Designing a minibinder against deoxyuridine 5'-triphosphate nucleotidohydrolase

The surface this binder covers on deoxyuridine 5'-triphosphate nucleotidohydrolase is a short helix with loops on either side. It offers a small nonpolar patch, some exposed backbone, and a rim of polar and positively charged side chains. The binder is a helical miniprotein of 64 residues. All structures and effects on binding described here are inferred by computation, and none has been observed in an experiment.

Target sequence: MSGNVLKVQLRSEHGIAPTKGSVYAAGYDIYASADYVIPAMGQGMVPTDISFTVPEGTYGRIAPRSGLAVKHGIQTGAGVVDRDYTGEVKIILFNHSQKDFEIKRGDRVAQLILEKIVDDAEVVVVESLEDSQRGAGGFGSTGK

Starting binder sequence: PEYYRFFPGLTPADKAELDALVETGDRLDEFDRKYRGDPEKQALYGEAYAEFERDFLAFEARVR

Predicted starting complex, target first:
């Protein structure tokens, strides 16, 4: 596994590899592999017919597309894709509109953001946290 | 329009700004559909969409 490579498996002829819409875009567009309808005020699990492996030191976050959010009240759910996940990626969408949301095969339905993380921190239980007190910060609370 | 419901309490000026953002998004959707499969046009779409997204996120941060 090499850094900054997004490995993608197309699981059918309808799978479309994620694409970056512009040089500085934060995310990669994720495409629906089939027609699908998200009921008004409901939710659905949109197929993509892809799997991917995110770069080492990152996880994948499935985030909403701004156009769908602002116009149609579409939000994503359960959007963490761990580095070792190799199953099919399905996009959970919630529809906060009072109208059914119609998806056509090939539509962009979400974006994938690759986020750098520290995934190997040791968890150490301590009696108290030093200098972390809120509301008492500043004069006298931390000895400064 | 129904999208006002997603941003309750907007001032008239904010509503006008939201209307403009929605119109831009609609025009981008039409452009994308018309030129699907055209790499040069899709590159133009991608740049315009990035600008729209920046504008929307700035709007959302200000009104929420």
């Amino acid at each position: 596994m090499s850094g900054n490579v997004l490995k993608v498996q197309l699981r059918s002829e309808h799978g479309i590899a994620p694409t970056k819409g512009s040089v500085y875009a934060a995310g990669y567009d994720i495409y629906a592999s089939a027609d699908y309808v998200i009921p008004a005020m409901g939710q659905g699990m949109v197929p993509t017919d892809i799997s991917f492996t995110v770069p080492e030191g990152t996880y994948g976050r499935i985030a909403p597309r701004s156009g769908l959010a602002v116009k149609h009240g579409i939000q994503t759910g359960a959007g963490v894709v761990d580095r070792d996940y190799t199953g099919e990626v399905k996009i959970i969408l919630f529809n906060h509109s009072q109208k059914d949301f119609e998806i056509k095969r090939g539509d962009r339905v979400a974006q994938l953001i690759l986020e750098k993380i520290v995934d190997d921190a040791e968890v150490v239980v301590v009696e108290s946290l030093e200098d972390s007190q809120r509301g008492a910060g500043g004069f006298g609370s931390t000895g400064k | 329009p129904e999208y006002y419901r997603f941003f309750p309490g907007l001032t008239p000026a904010d509503k006008a700004e939201l209307d403009a953002l929605v119109e831009t998004g609609d025009r981008l959707d039409e452009f994308d559909r018309k030129y699907r499969g055209d790499p040069e046009k899709q590159a133009l779409y991608g740049e315009a969409y990035a600008e729209f997204e920046r504008d929307f996120l700035a709007f959302e941060a200000r009104v929420r």

In the starting model, the binder's first helix uses E2, R5 and F6 to meet the target around H72, G73 and the H96 to Q98 loop, and the following F7 rests against target V70. The second helix brings D26 and D29 to target K71, and D32 to target R108. The third lays Y45, Y49, F52, E53 and F56 along the target's R65 to V70 stretch. Each design below edits the parent sequence, meaning the best sequence so far, and is compared with it.

1. D14E and G25N, both in the second helix, are together predicted to strengthen binding greatly. Position 14 has no steady contact with the target before or after. Binder G25 only grazes target K71, whereas N25 settles against target G67, and the salt bridge from binder D29 to K71 is lost. Replacing glycine may fill a gap and steady the helix, though the gain cannot be assigned to either edit. Both enter the parent sequence.

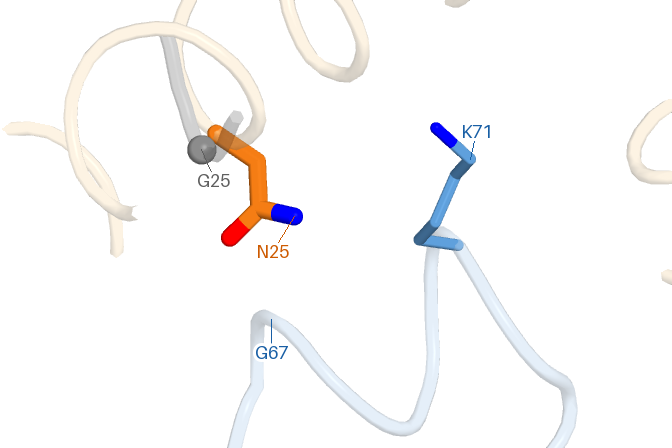
G25N beside target G67 and K71, with the old side chain in gray, the new one in orange and target residues in blue. The close-ups each come from a single predicted structure, whose polar contacts are dashed; some don't hold up in repeat predictions, and the text doesn't count them.

2. F52Y, in the third helix, is expected to give a much weaker binder. The phenylalanine lies against target S66, G67 and V70, but the tyrosine only skims them. Binder E53 also loses its hold on S66, and binder N25 moves from G67 to target K71, which regains its salt bridge with binder D29. The likely explanation is that this spot suits a plain aromatic ring and has little room for an added hydroxyl. F52 stays.

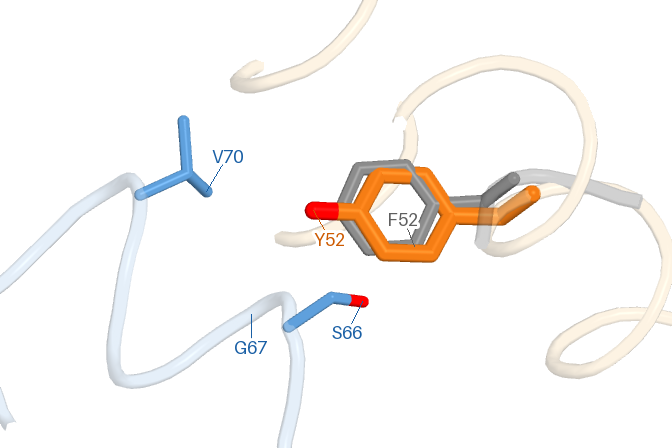
F52Y with target S66, G67 and V70.

3. R33K is predicted to improve binding. This second-helix position keeps its positive charge, and neither arginine nor lysine makes a lasting contact with the target, so the contacts do not explain the gain. K33 is carried forward.

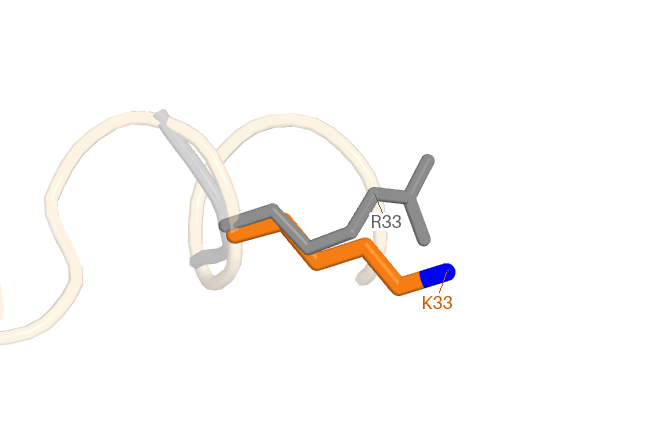
R33K, with no target residue near enough to draw.

4. With E30A and A43R, predicted binding is essentially unchanged. Position 30, in the second helix, stays clear of the target. Position 43, in the third, just brushes target G21 as either alanine or arginine, so the longer, charged side chain finds no new partner. The pair is not adopted.

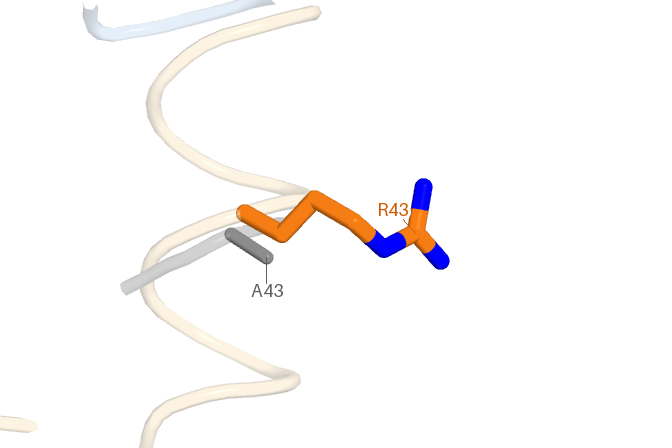
A43R, with no target residue within drawing range.

5. The combination of T11N and E51A is predicted to be tolerated, with no real gain or loss. T11 is in the loop after the first helix and E51 is in the third helix. Neither position engages the target with its old or new side chain, which fits the flat result. The parent sequence stands.

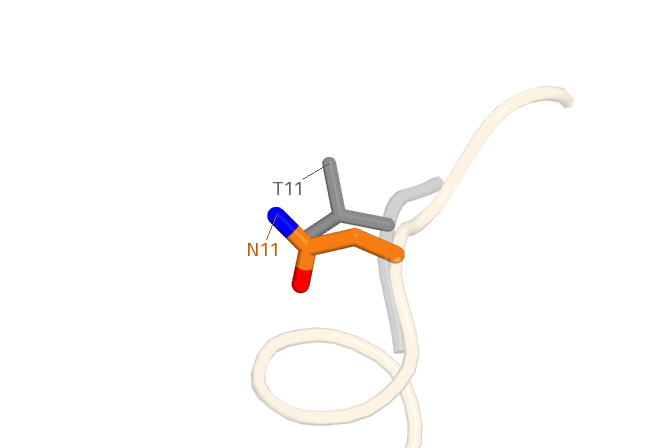
T11N, with no target residue close enough to show.

6. E51A alone is expected to bind about as well as the parent sequence. Although it sits next to F52, position 51 makes no steady target contact as glutamate or alanine. Read with design 5, this suggests that T11N and E51A are each neutral, rather than two effects that cancel. E51 is retained.

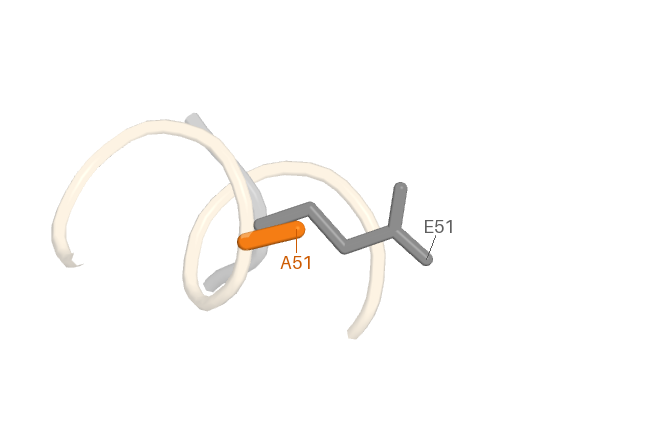
E51A, with no target residue near enough to appear.

7. D26E and Y45W together are predicted to weaken binding. In the second helix, E26 keeps the salt bridge to target K71 and adds close contact with that lysine. In the third, W45 leans on target R108 but gives up the tyrosine's hydrogen bond to target R65. Tryptophan has no hydroxyl to accept a hydrogen bond from arginine, which makes it the likelier cause, although the edits are not separated. Neither is kept.

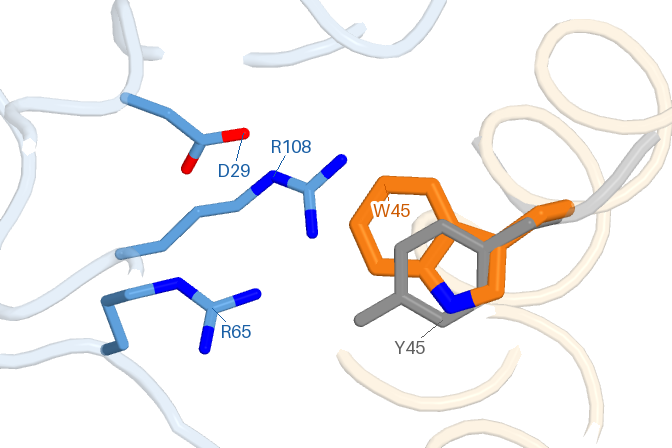
Y45W among the target's D29, R65 and R108.

8. Pairing E2D with E53K is predicted to be severely damaging. At the start of the first helix, D2 preserves the glutamate's hydrogen bonds to target S97 and the backbone of Q98. In the third helix, K53 loses the hydrogen bonds that E53 makes to target S66 and Q111, and hardly reaches either residue. A carboxylate accepts hydrogen bonds while lysine can only donate them, so the charge reversal is the more plausible culprit. New contacts elsewhere, including binder Y3 and D26 against target K71, do not make up the difference, and both edits are dropped.

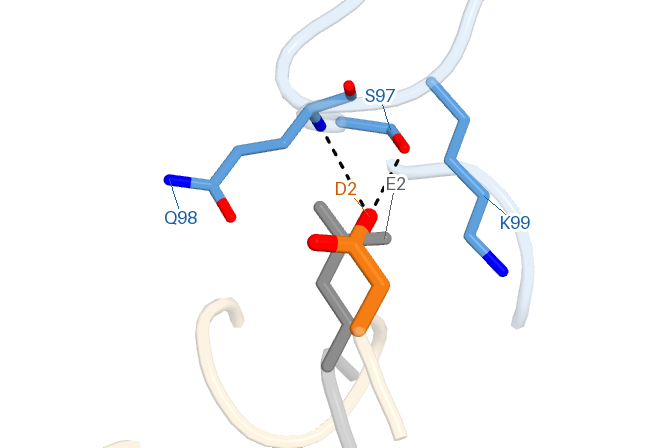
E2D beside target S97, Q98 and K99.

9. R27A leaves predicted binding where it is. This second-helix position is next to D26, but has no steady target contact before or after the edit. Its long, charged side chain appears dispensable, and the parent sequence is unchanged.

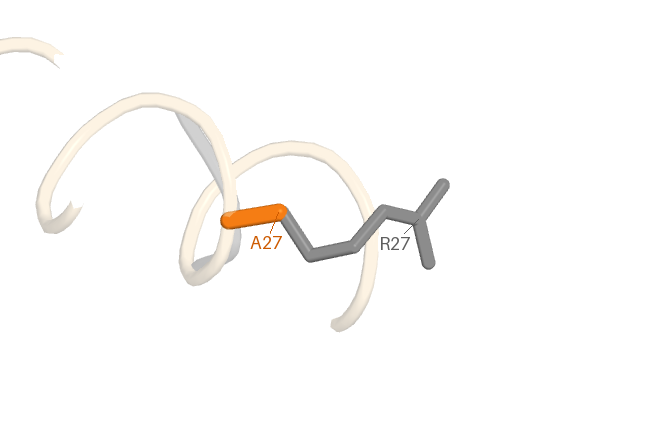
R27A, with no target residue close enough to include.

10. The design carrying L18V and A43R is expected to be a stronger binder. Position 18, in the second helix, remains at the fringe of target V70, and position 43 at the fringe of target G21. The changes show up elsewhere: binder F6 and D26 close in on target K71, and binder V22 reaches V70 as binder F52 lets go of it. A smaller side chain at 18 may let its neighbours settle differently. The neutral result with A43R in design 4 also points toward L18V, but that edit is not tested alone. Both join the parent sequence.

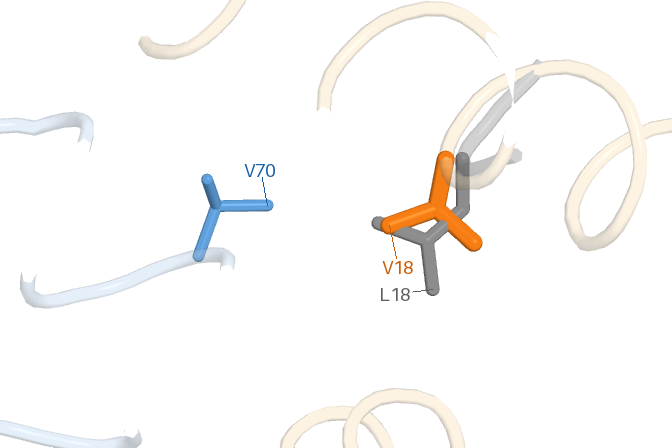
L18V near target V70.

11. R5K with L21M is predicted to make little difference to binding. In the first helix, R5 hydrogen-bonds to the backbone of target H96 and lies along Q98, and lysine keeps neither contact. In the second helix, M21 makes firm contact with target V70, which leucine only grazes. The loss and gain may offset each other, or both may be minor. Neither edit is taken up.

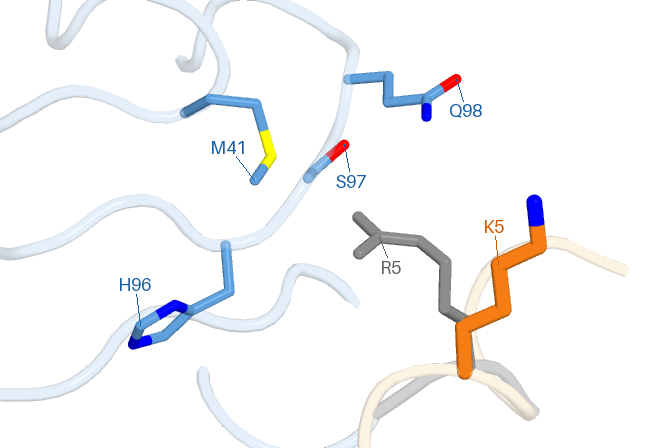
R5K with target M41, H96, S97 and Q98.

12. E2L and G46L are together predicted to impair binding severely. The model no longer places the binder with any confidence, so the new contacts cannot be read. Leucine at 2 cannot make the side-chain hydrogen bonds available to glutamate at the target's S97 and Q98 loop. Leucine at 46 adds bulk where the third helix passes close to target G21 and S22. Either could be responsible, and both are discarded.

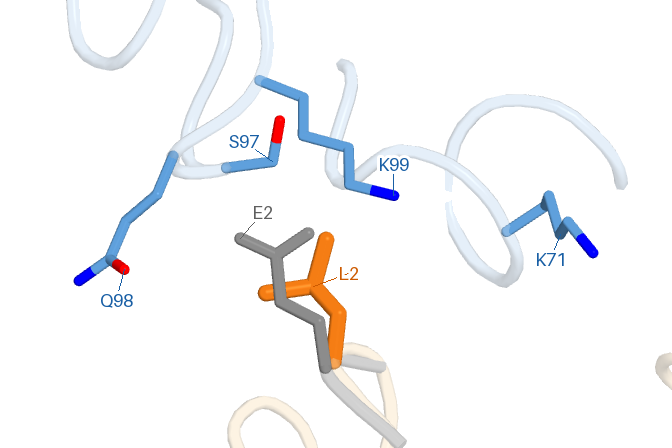
E2L with target K71, S97, Q98 and K99.

13. T11N and P12D are predicted to be tolerated, with binding about level. They sit where the loop enters the second helix, and neither position holds on to the target before or after. Binder R5 slips off target Q98 at no evident cost. The parent sequence keeps T11 and P12.

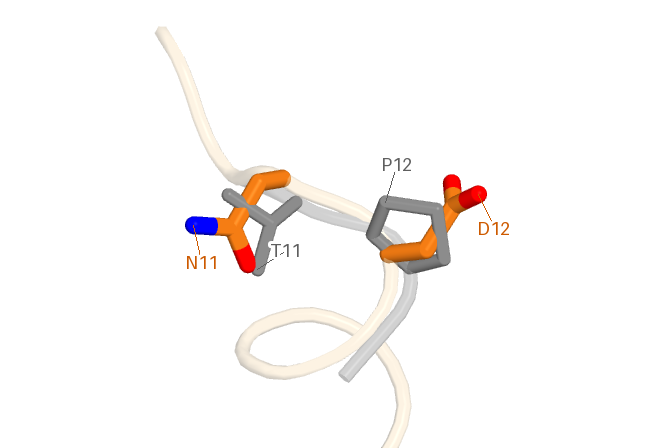
T11N and P12D, with no target residue near enough to draw.

14. Introducing F6Q and A50Q is expected to produce a far weaker binder. The F6 ring in the first helix nestles among target K71, H72, G73, H96 and S97, while glutamine makes no steady contact. Nearby, binder E2 loses its hydrogen bond to S97, R5 loses its bond to the H96 backbone, and F7 leaves target V70. In the third helix, Q50 gains hydrogen bonds to target S22 and the backbone of Y24, without rescuing the design. The pattern suggests that F6 anchors the first helix, though A50Q may share the blame. Neither is kept.

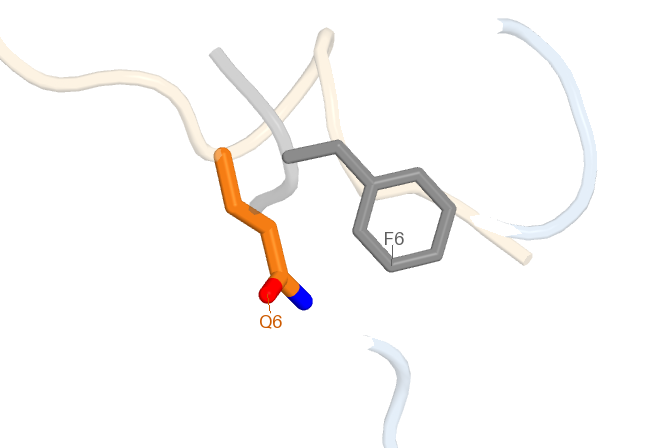
F6Q, with the old binder laid onto the new pose and no target residue close enough to draw.

15. Y49D is predicted to weaken binding. This third-helix tyrosine lies along target R65 and hydrogen-bonds to the backbone of S66 and G67. Aspartate replaces those contacts with a salt bridge to R65, while binder E53 loses its hydrogen bond to S66 and binder F6 leaves target K71. Charge pairing seems a poor substitute for a ring that both covers the arginine and carries a hydroxyl to the backbone beyond it. Y49 stays.

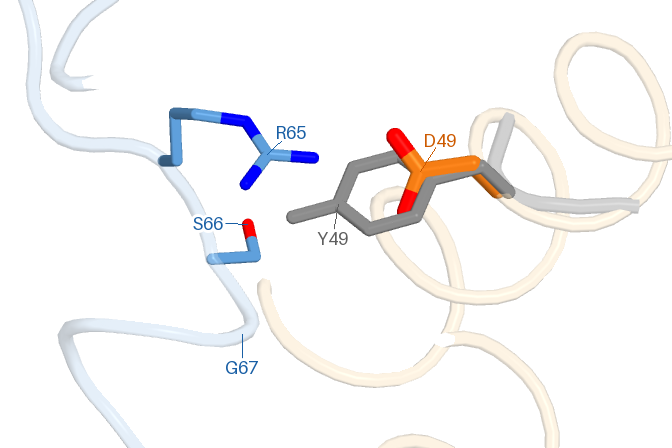
Y49D beside target R65, S66 and G67.

16. For N25A with Y35H, both in the second helix, the prediction is no appreciable change in binding. Alanine at 25 touches target K71 in place of G67, and position 35 stays off the target. Binder D29 recovers its salt bridge to K71 and binder F52 returns to target V70, while binder F6 leaves K71. The asparagine's amide therefore seems inessential, and any benefit at 25 in design 1 may come simply from replacing glycine. The parent sequence is retained.

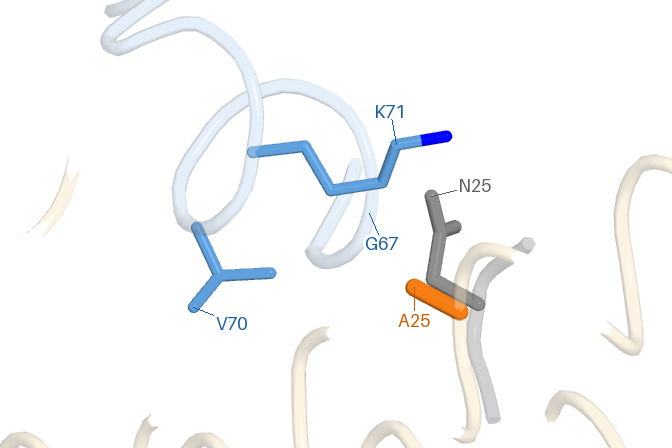
N25A with target G67, V70 and K71.

17. E2T combined with D32Y is predicted to be highly damaging. Threonine at 2 loses the contacts with target S97 and Q98 that both glutamate and aspartate maintain. In the second helix, Y32 rests against target R108 but cannot form the aspartate's salt bridge. Binder Y45 gains a hydrogen bond to R108, while binder Y49 comes away from target R65. Each edit removes a carboxylate that has a partner, so either or both may account for the decline. They are left out.

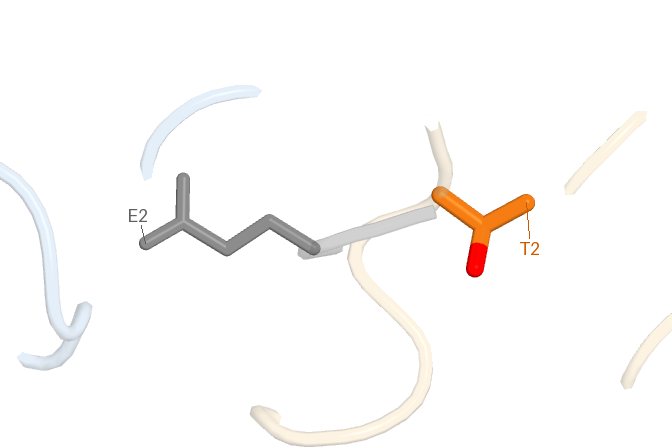
E2T, with the old binder overlaid on the new pose and no target residue near enough to show.

18. R5Q and F52V together are predicted to impair binding sharply. Q5 loses the hydrogen bond to the target's H96 backbone and only brushes Q98. V52 loses the ring's contact with target S66 and G67, and binder V22 comes off target V70. Since design 11 gives up the R5 contacts without a net penalty, suspicion falls mainly on F52V. Valine is probably too short for a spot where tyrosine also fits poorly. Both edits are set aside.

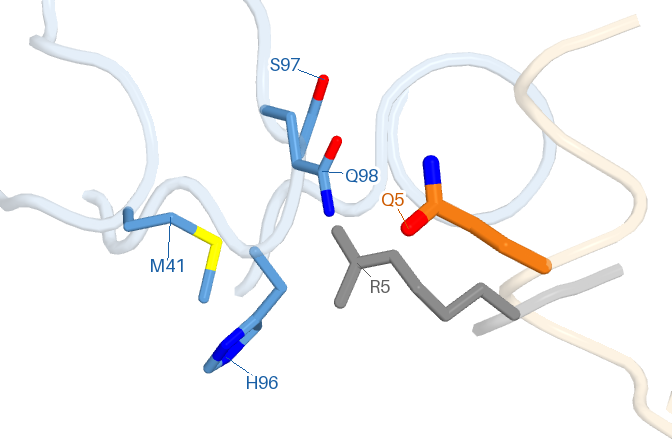
R5Q with target M41, H96, S97 and Q98.

19. With F6Q and F7I, the design is expected to be a much weaker binder. Q6 again fails to hold the patch around target H72 and G73, and isoleucine at loop position 7 loses the contact with target V70. The binder shifts on the target, and binder E2 detaches from S97 and Q98. This agrees with design 14 in suggesting that aromatic contact secures this end of the binder, although F6Q is not isolated in either design. The parent sequence stands.

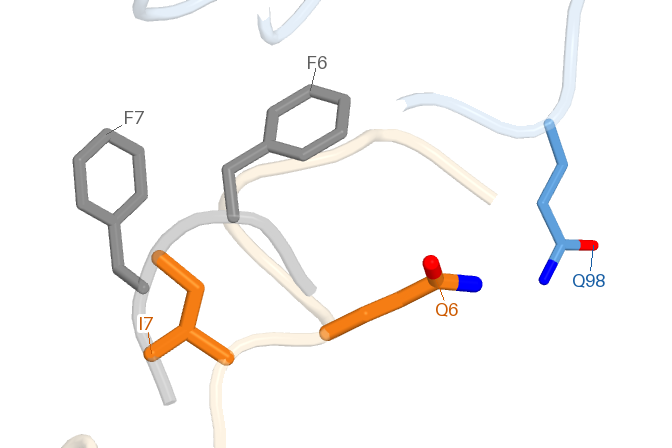
F6Q and F7I near target Q98, with the old binder laid onto the new pose.

The best sequence overall is design 10, which carries D14E, L18V, G25N, R33K and A43R. It is predicted to bind far more strongly than the starting binder, and its interface is modelled with confidence.

Final binder sequence: PEYYRFFPGLTPAEKAEVDALVETNDRLDEFDKKYRGDPEKQRLYGEAYAEFERDFLAFEARVR

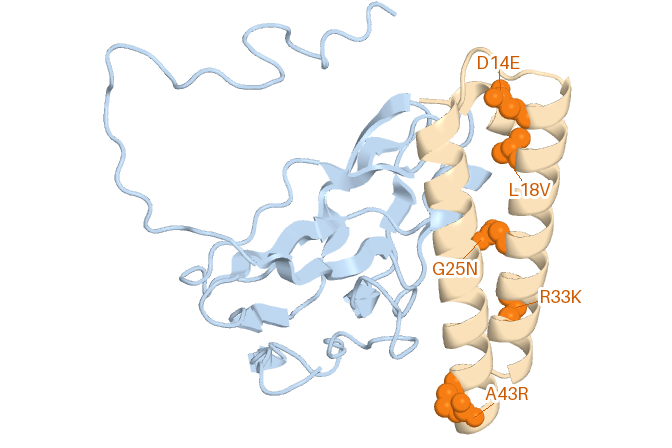
The whole final complex, with the target in pale blue, the binder in pale orange and side chains that differ from the start as orange spheres.

The predictions favor a binder that covers the target's short helix with aromatic rings. That means phenylalanine at binder position 52 against target S66 and G67, and tyrosine at 49 along R65 and the adjoining backbone. These two are supported by single edits. Paired edits also point to phenylalanine at 6, by target H72 and G73, and less clearly at 7, by V70. Binder V22 and F56 complete the nonpolar cover of V70 in the model, but are untested.

Around the rings, the predictions favor carboxylates with specific partners: binder position 2 for target S97 and Q98, 26 for K71, 32 for R108, and 53 for S66 and Q111. They also lean toward tyrosine at 45, hydrogen-bonded to target R65, and asparagine or alanine at 25. Much of this rests on paired edits. Binder positions 11, 12, 27, 30, 35 and 51 accept the substitutions tried, and some predicted gains come from positions with little or no target contact.

The changes to avoid, on these predictions, are adding a hydroxyl at 52 and trading the tyrosine at 49 for aspartate. Shrinking 52, making 6 polar, reversing the charge at 53, removing the acid at 2 or 32, and adding bulk at 46 are also suspect, since each appears only in designs predicted to bind much more weakly.